The target was a bacterial Activator of Hsp90 ATPase homologue 1/2-like C-terminal domain-containing protein.

Target sequence: MNKEVLVKEVNINAPAARVWEAITSKDEMKQWTGFDIAALEPVVGFEFSFYGYNEGTAFLHLCKITEVVPNKKFAYSWRYESMPDIDTLVTIELFDEGGRTRVRLTHEGLDKFPQDGDYKRSNFDMGWTEITKLLKELIEKK

Starting nanobody, numbered sequentially along the chain: DVQLVESGGGLVQPGGSLRLSCAASESISSIGFLAWYRQGPGEQRELVAVILGVFPSKYADSVKGRFTISRDNAKNMVYLLMSNLRPEDTAVYYCNRLNGGPWGQGTQVTVSS

This is the structural model for those sequences.
């Protein structure tokens, strides 16, 4: 496994189109990720941002959509306002498997962040693990 | 073997504020993600808030805008600041790893006039 690429996979008992709605809707994305985004359109070049908070510190995330293949692939860059020269890439791929969907989330470039604090790779590993679990729970709930 | 100890509960009037504390026996950066849960009388335990590191914190809909989860890595503490408290917030509050166990004793919060 490439140390620079984090990979999470989850199998969701739903068609790819339903999963696509969850990952590209700002209101649904808020439910499984907590990202509070003012607007989201799944078009290449669309920019969105959101805050995370820890120890009273605001983490402003700056994202730009880099790839959109409907029902198959959604990718966006991921950087922090506090470290604008460190750019990383989140890619979400959907594989339709007979009415079930295998979701593969990858996050490239995490090793570029400082590894002695809140941006360490293991935090992203744990965070994406829980967030992808919540995606499955949201979709399979009803 | 991580020990998590809740404190800061008490009796408060509606509209009041409390800050709950969760003391960890190990570095909280090594524990994983920490969360607050609550269990009201005769109810199932429910997730209230979770810190997801650099990701946005997540809150139950019933507490959004009123509760704030935070942490202090240097003190190995996680906090839940509760404001504008309502009688329905009355519960035993627990700190734990997200989807973890075992549960501590919790801290009782009672909102009553």
């Amino acid at each position: 496994m490439n140390k620079e690429v984090l990979v999470k996979e989850v199998n969701i008992n739903a068609p790819a189109a339903r999963v696509w709605e969850a990952i590209t809707s700002k209101d649904e994305m808020k439910q499984w990720t907590g990202f509070d985004i003012a607007a989201l359109e799944p078009v290449v070049g669309f920019e969105f941002s959101f805050y995370g908070y820890n120890e009273g510190t605001a983490f402003l995330h700056l994202c730009k959509i880099t790839e959109v293949v409907p029902n198959k692939k959604f990718a966006y860059s991921w950087r922090y306002e506090s470290m604008p020269d460190i750019d990383t890439l989140v890619t979400i791929e959907l594989f339709d498997e007979g009415g079930r969907t295998r979701v593969r989330l990858t996050h490239e470039g995490l090793d570029k962040f400082p590894q002695d604090g809140d941006y360490k790779r293991s935090n992203f590993d744990m965070g994406w693990t829980e967030i992808t679990k919540l995606l499955k729970e949201l979709i399979e709930k009803k | 073997d991580v020990q998590l100890v809740e404190s800061g509960g008490g009796l408060v009037q509606p509209g009041g504020s409390l800050r709950l504390s969760c003391a960890a026996s190990e570095s909280i950066s090594s524990i994983g993600f920490l969360a607050w849960y609550r269990q009201g009388p005769g109810e199932q335990r429910e997730l209230v808030a979770v810190i997801l590191g650099v990701f946005p914190s997540k809150y139950a809909d019933s507490v959004k805008g009123r509760f704030t989860i935070s942490r202090d890595n240097a003190k190995n503490m996680v906090y839940l600041l509760m404001s504008n408290l309502r009688p329905e917030d009355t519960a035993v509050y627990y700190c734990n790893r997200l989807n973890g166990g075992p549960w501590g004793q919790g801290t009782q919060v009672t909102v009553s006039s």

All structures, gains, losses and neutral effects described here were computed rather than measured.

The first variant combined S29D in CDR1 with V54L in CDR2. Neither original residue had assignable contacts, because the starting nanobody could not be placed reliably on the target. The pair was predicted to be neutral. Placement stayed uncertain, and the starting design remained the template for further swaps.

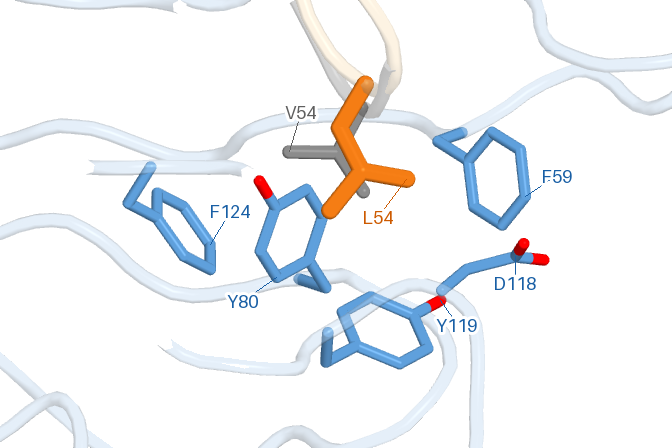
V54L with target Phe59, Tyr80, Asp118, Tyr119 and Phe124; close-ups show the old side chain in gray, the new one in orange and target residues in blue. Only one of the repeated predictions is pictured each time, with dashes for its possible hydrogen bonds; the description keeps to bonds found in a majority of the models.

Variant 2 made the CDR2 swap L52M, where the leucine's partners were likewise unknown. It came out level with the template in the prediction. The more flexible methionine did not establish a binding mode and was not kept.

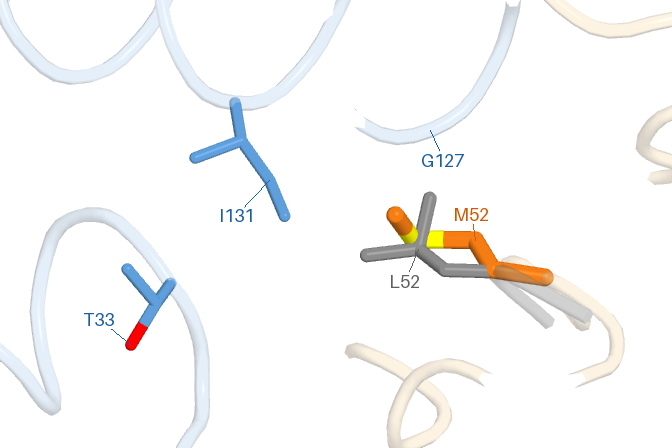
L52M with target Thr33, Gly127 and Ile131.

Variant 3 paired F33I in CDR1 with P56R in CDR2, again at positions without defined contacts. The predicted effect was negative. With no dependable structure, the loss could not be traced to either swap.

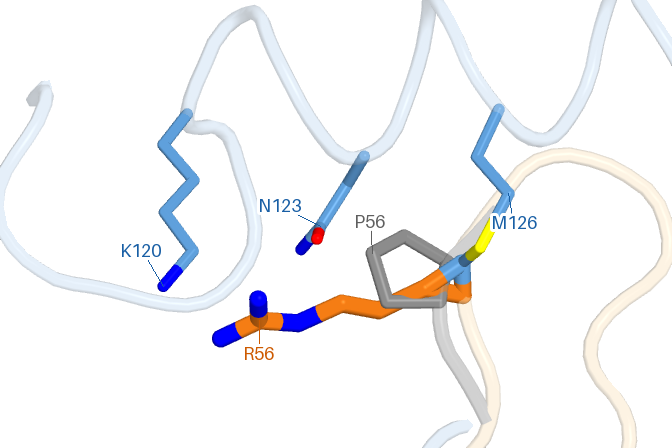
P56R with target Lys120, Asn123 and Met126, the old binder laid onto the new pose.

Variant 4 introduced K58R in CDR2, replacing a lysine whose contacts were unresolved. It was predicted to bind far more tightly and became the template. The nanobody now had a well-defined placement, with its Arg58 hydrogen-bonded to the backbone of target Gln31 and Trp32 near the end of a helix. Since the charge was unchanged, the gain probably came from the guanidinium group, which can engage neighboring carbonyl oxygens over a wider span than lysine's amine.

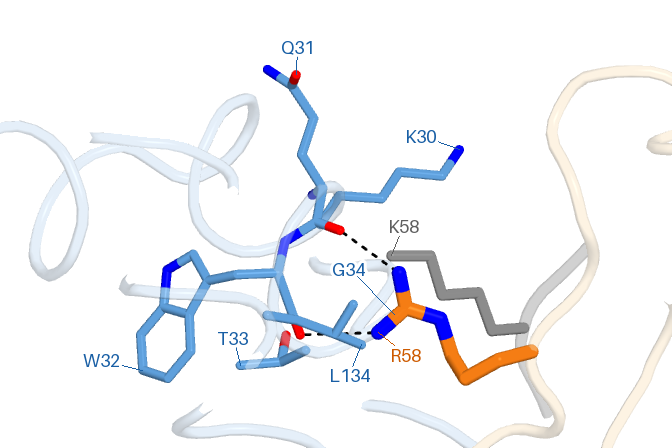
K58R with target Lys30 through Gly34 and Leu134.

Variant 5 carried I31L, at a CDR1 isoleucine with no persistent target contact. It came out behind in the prediction. The leucine did not engage the target either, so contacts did not explain the loss.

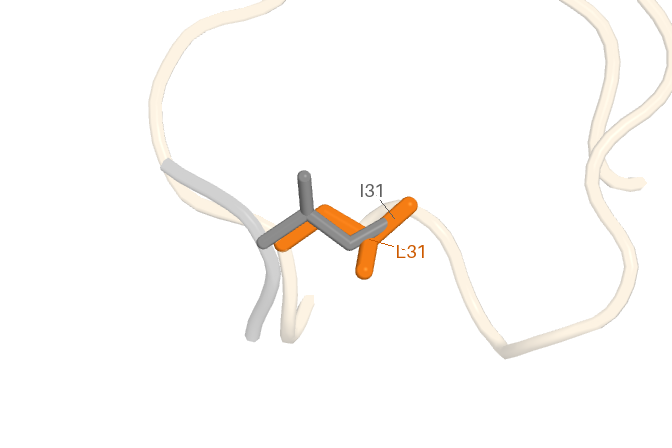
I31L, with no target residue close enough to draw.

Variant 6 combined P56Q and R58L. Binder Pro56 had rested against target loop residues Gly34, Phe35 and Gly52, while Arg58 held the helix backbone. The swaps were predicted to impair binding severely, and the placement became uncertain again. Leucine's side chain cannot donate hydrogen bonds and glutamine lacks proline's rigidity, so both may have contributed.

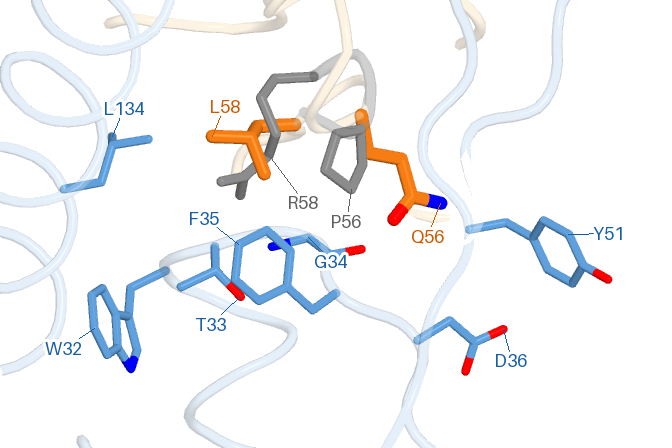
R58L and P56Q with target Trp32 through Asp36, Tyr51 and Leu134.

Variant 7 placed consecutive prolines in CDR2 through G53P and V54P. Binder Gly53 had only grazed target Tyr53 and Phe59, whereas Val54 lay against target Phe59, Tyr80, Asp118, Tyr119 and Phe124. The pair was predicted to be beneficial and was carried forward. The new Pro53 contacted target Phe59 and Asp118, and its backbone hydrogen-bonded to Asn123; Pro54 retained the valine's aromatic partners. Added packing and a stiffer loop were plausible causes, although this variant did not separate the swaps.

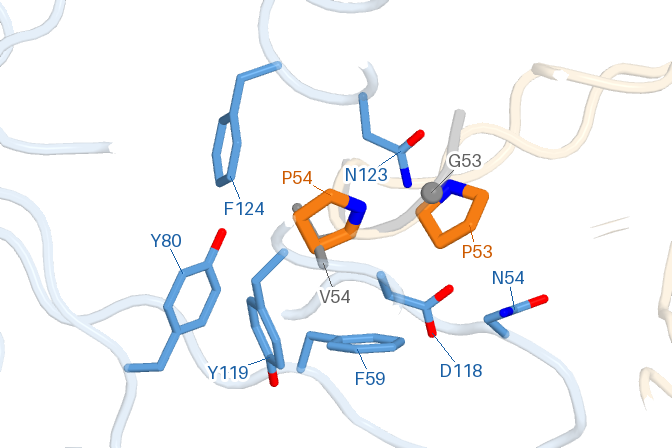
G53P and V54P with target Asn54, Phe59, Tyr80, Asp118, Tyr119, Asn123 and Phe124.

Variant 8 made S29D alone, where the serine's backbone had hydrogen-bonded to target Lys120. It came out ahead in the prediction and became the template. Binder Asp29 kept that bond but sat near the like-charged target Asp118. Attraction to the lysine may have outweighed this repulsion. Such a benefit would require a settled interface, which the first variant, also carrying S29D, had lacked.

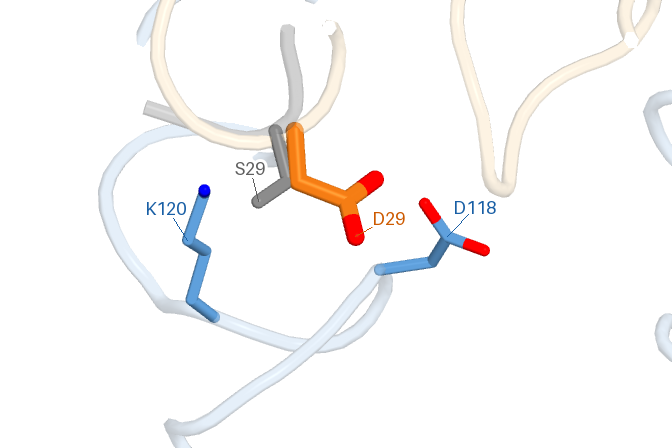
S29D with target Asp118 and Lys120.

Variant 9 repeated I31L, with the isoleucine still making no lasting contact. This time the swap was predicted to be neutral, and the template was unchanged. Leucine again found no partner on the target, consistent with its lack of benefit in either background.

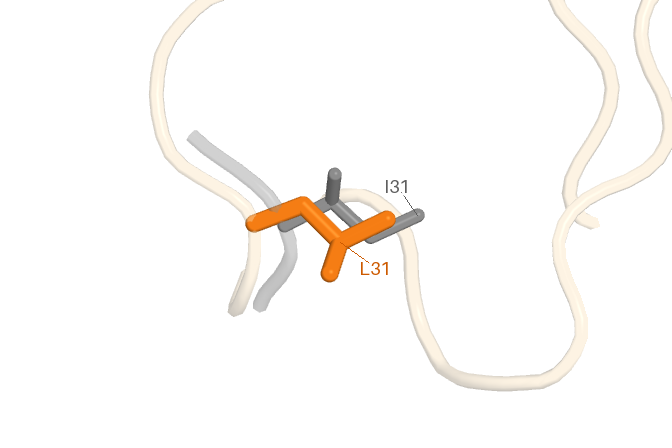
I31L, without any target residue in drawing range.

Variant 10 combined the reversions P53G and R58K. Binder Pro53 had touched target Phe59, Asp118 and Asn123; Arg58 by now bonded to the backbone of target Gln31, Trp32 and Thr33 and leaned on Leu134. The predicted effect was strongly negative. The glycine merely brushed Phe59, and the lysine kept only Gln31 and Leu134. Binder Pro54 traded its packing against target Phe59 and Tyr80 for backbone hydrogen bonds to His61 and Tyr80 and contact with Asn123, while binder Pro56 lost target Gly34. Together, the swaps appeared to shift the seating of CDR2.

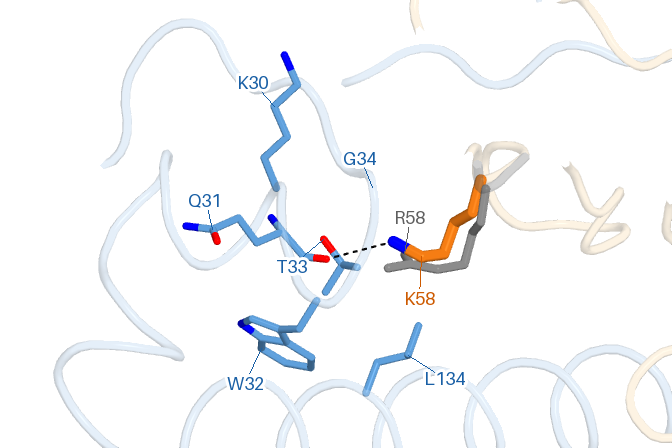
R58K with target Lys30 through Gly34 and Leu134.

Variant 11 joined R58L, at the helix-binding arginine, with N99R in CDR3, where the asparagine had lightly touched target Glu130. It was predicted to bind more weakly. Binder Leu58 preserved contact with target Leu134 but lost the hydrogen bonds. The new Arg99 formed a salt bridge with target Glu130 while lying against the similarly charged Lys133. The bridge apparently could not offset the lost bonds and possible repulsion.

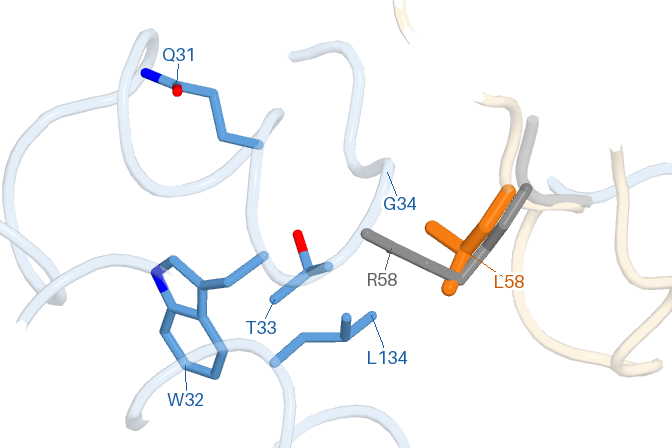
R58L with target Gln31 through Gly34 and Leu134.

Variant 12, N99G, removed the side chain that had skimmed target Glu130. Predicted binding was essentially unchanged, and the template stood. Glycine made no stable contact, suggesting that the asparagine had contributed little.

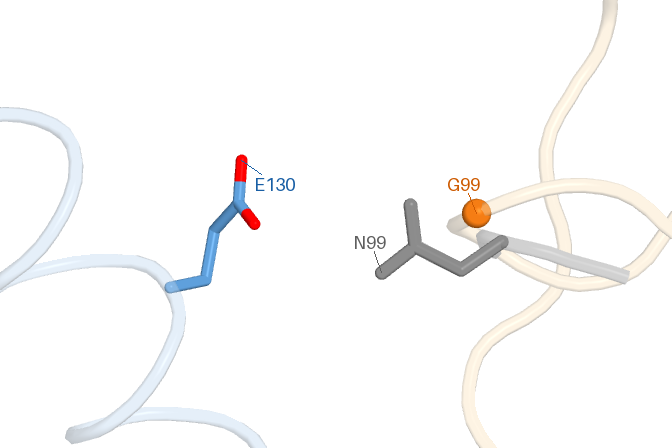
N99G with target Glu130.

Variant 13 paired R58K with N99L, altering the residues that met the target's Gln31–Thr33 backbone and Glu130, respectively. The combination was predicted to be deleterious. Binder Lys58 kept target Trp32, Thr33 and Leu134 but lost Gln31, and Leu99 settled against target Met126. Lysine's incomplete hydrogen bonding was a likely cause, though a cost from the leucine could not be excluded.

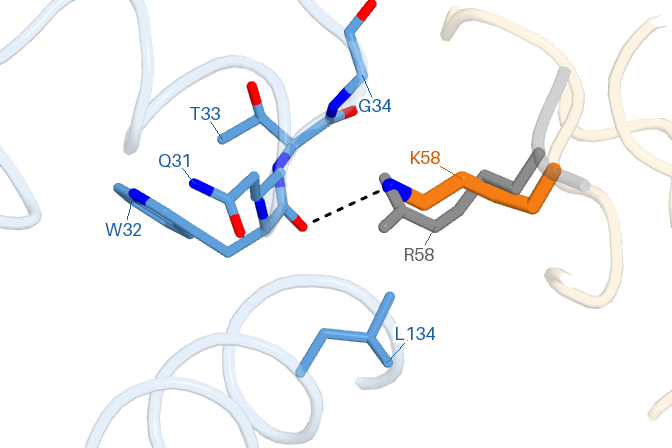
R58K with target Gln31 through Gly34 and Leu134.

Variant 14 carried P56V and N99S. Binder Pro56 had fitted against target Gly34, Phe35, Phe50 and Gly52, and Asn99 had made marginal contact with target Glu130. The variant came out far behind in the prediction. Valine reached only Gly34 and Phe35, and serine had no regular partner. In the binder framework, Arg71 lost its salt bridge to target Asp118 and gained a backbone hydrogen bond to target Asn54, while Asp72 approached the like-charged target Glu55. Because position 99 had tolerated glycine, loss of the proline was the more probable cause.

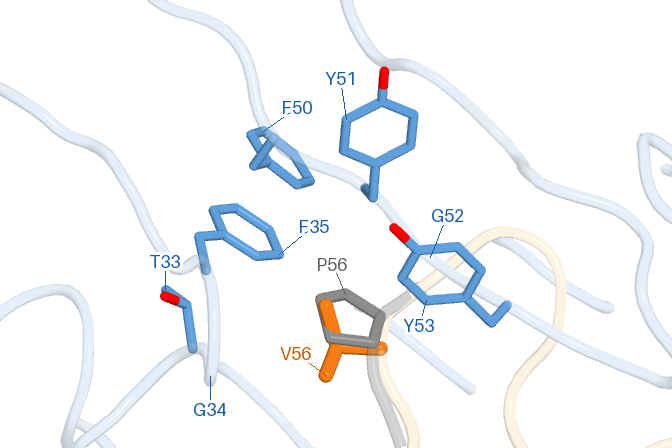
P56V with target Thr33 through Phe35 and Phe50 through Tyr53.

Variant 15 combined L52M and N99G. Binder Leu52 had no consistent contact, and Asn99 had only its glancing one with target Glu130. The swaps were predicted to improve binding, and both entered the template. The methionine lay against Glu130, while the glycine stayed unengaged. Since N99G alone had been neutral, methionine's longer reach probably supplied the gain, possibly helped by the glycine. L52M had made no difference earlier, before the binding mode was defined.

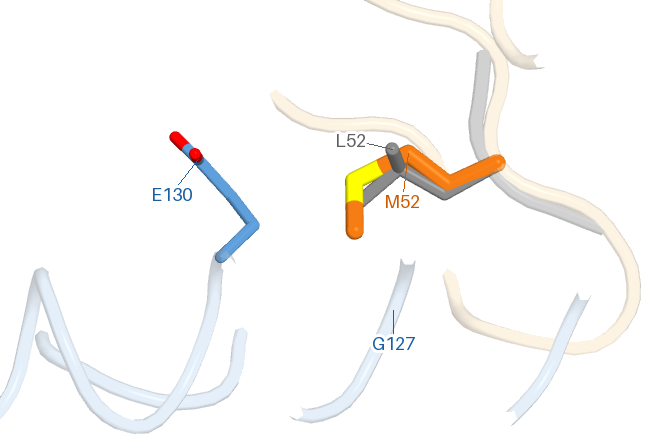
L52M with target Gly127 and Glu130.

Variant 16 introduced I51P and P56Y in CDR2. Binder Ile51 had no sustained target contact, whereas Pro56 sat against target Gly34, Phe35, Phe50 and Gly52. Much weaker binding was predicted. The new proline only grazed target Asn54. The tyrosine contacted target Thr33 and Gly34 and bonded to the Thr33 backbone, but missed both phenylalanines. Binder Arg58 lost its bonds to target Gln31 and Trp32, and binder Asp29 and Arg71 shifted toward target Lys120, an unfavorable neighbor for arginine. Tyrosine's bulk, backbone strain from the proline, or both may have displaced the loop.

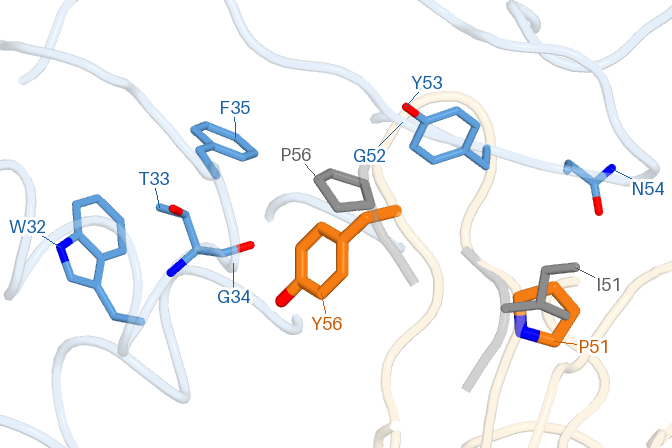
P56Y and I51P with target Trp32 through Phe35 and Gly52 through Asn54.

Variant 17 made F33R in CDR1, where the phenylalanine had covered target helix residues Asn123, Met126 and Gly127. It was predicted to be strongly deleterious. The arginine bonded to the Asn123 backbone and still touched Met126, but it left Gly127, and binder Met52 lost target Glu130. A flat, nonpolar ring probably suited the shallow surface at this glycine better than a flexible, charged chain.

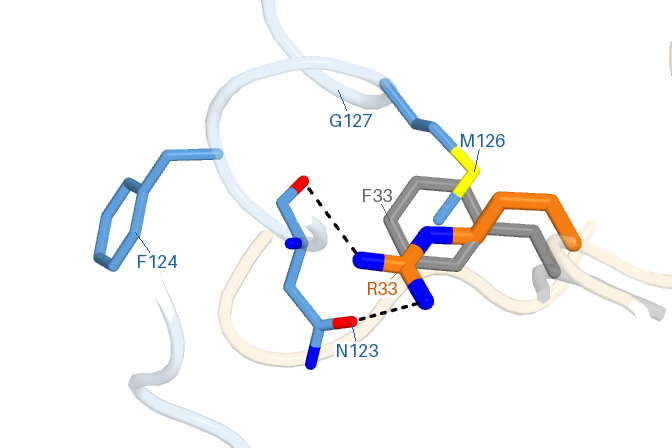
F33R with target Asn123, Phe124, Met126 and Gly127.

The best design was variant 15, carrying S29D, L52M, G53P, V54P, K58R and N99G. It was predicted to bind far more tightly than the starting nanobody, with a confidently modelled interface.

Final sequence: DVQLVESGGGLVQPGGSLRLSCAASESIDSIGFLAWYRQGPGEQRELVAVIMPPFPSRYADSVKGRFTISRDNAKNMVYLLMSNLRPEDTAVYYCNRLGGGPWGQGTQVTVSS

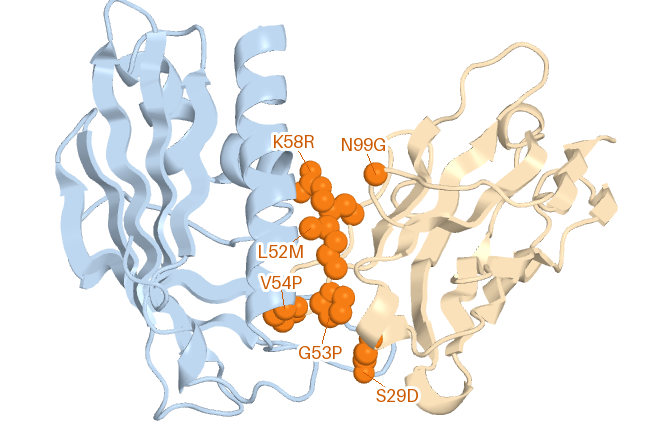
The final complex, with the target in pale blue, the binder in pale orange and side chains that differ from the start as orange spheres.

Overall, the predictions favored an interface carried by CDR2. Binder position 58 called for arginine to engage the target's Gln31–Thr33 backbone, and positions 53, 54 and 56 for compact, rigid prolines against largely aromatic surfaces. Between them, binder Phe55, which was never varied, nestled among target Phe35, Trp78, Phe124, Gly127, Trp128 and Ile131. Support came from an aromatic ring at binder position 33, aspartate at 29 near target Lys120, and methionine at 52 against target Glu130. The unvaried binder residues Ser70, Arg71 and Leu98 met target Glu55, Asp118 and Glu130, respectively, while swaps at binder positions 31 and 99 showed no benefit of their own. The predictions disfavored arginine at 33, variants with lysine or leucine at 58, and every combination that replaced Pro56, even when a new hydrogen bond or salt bridge formed in exchange.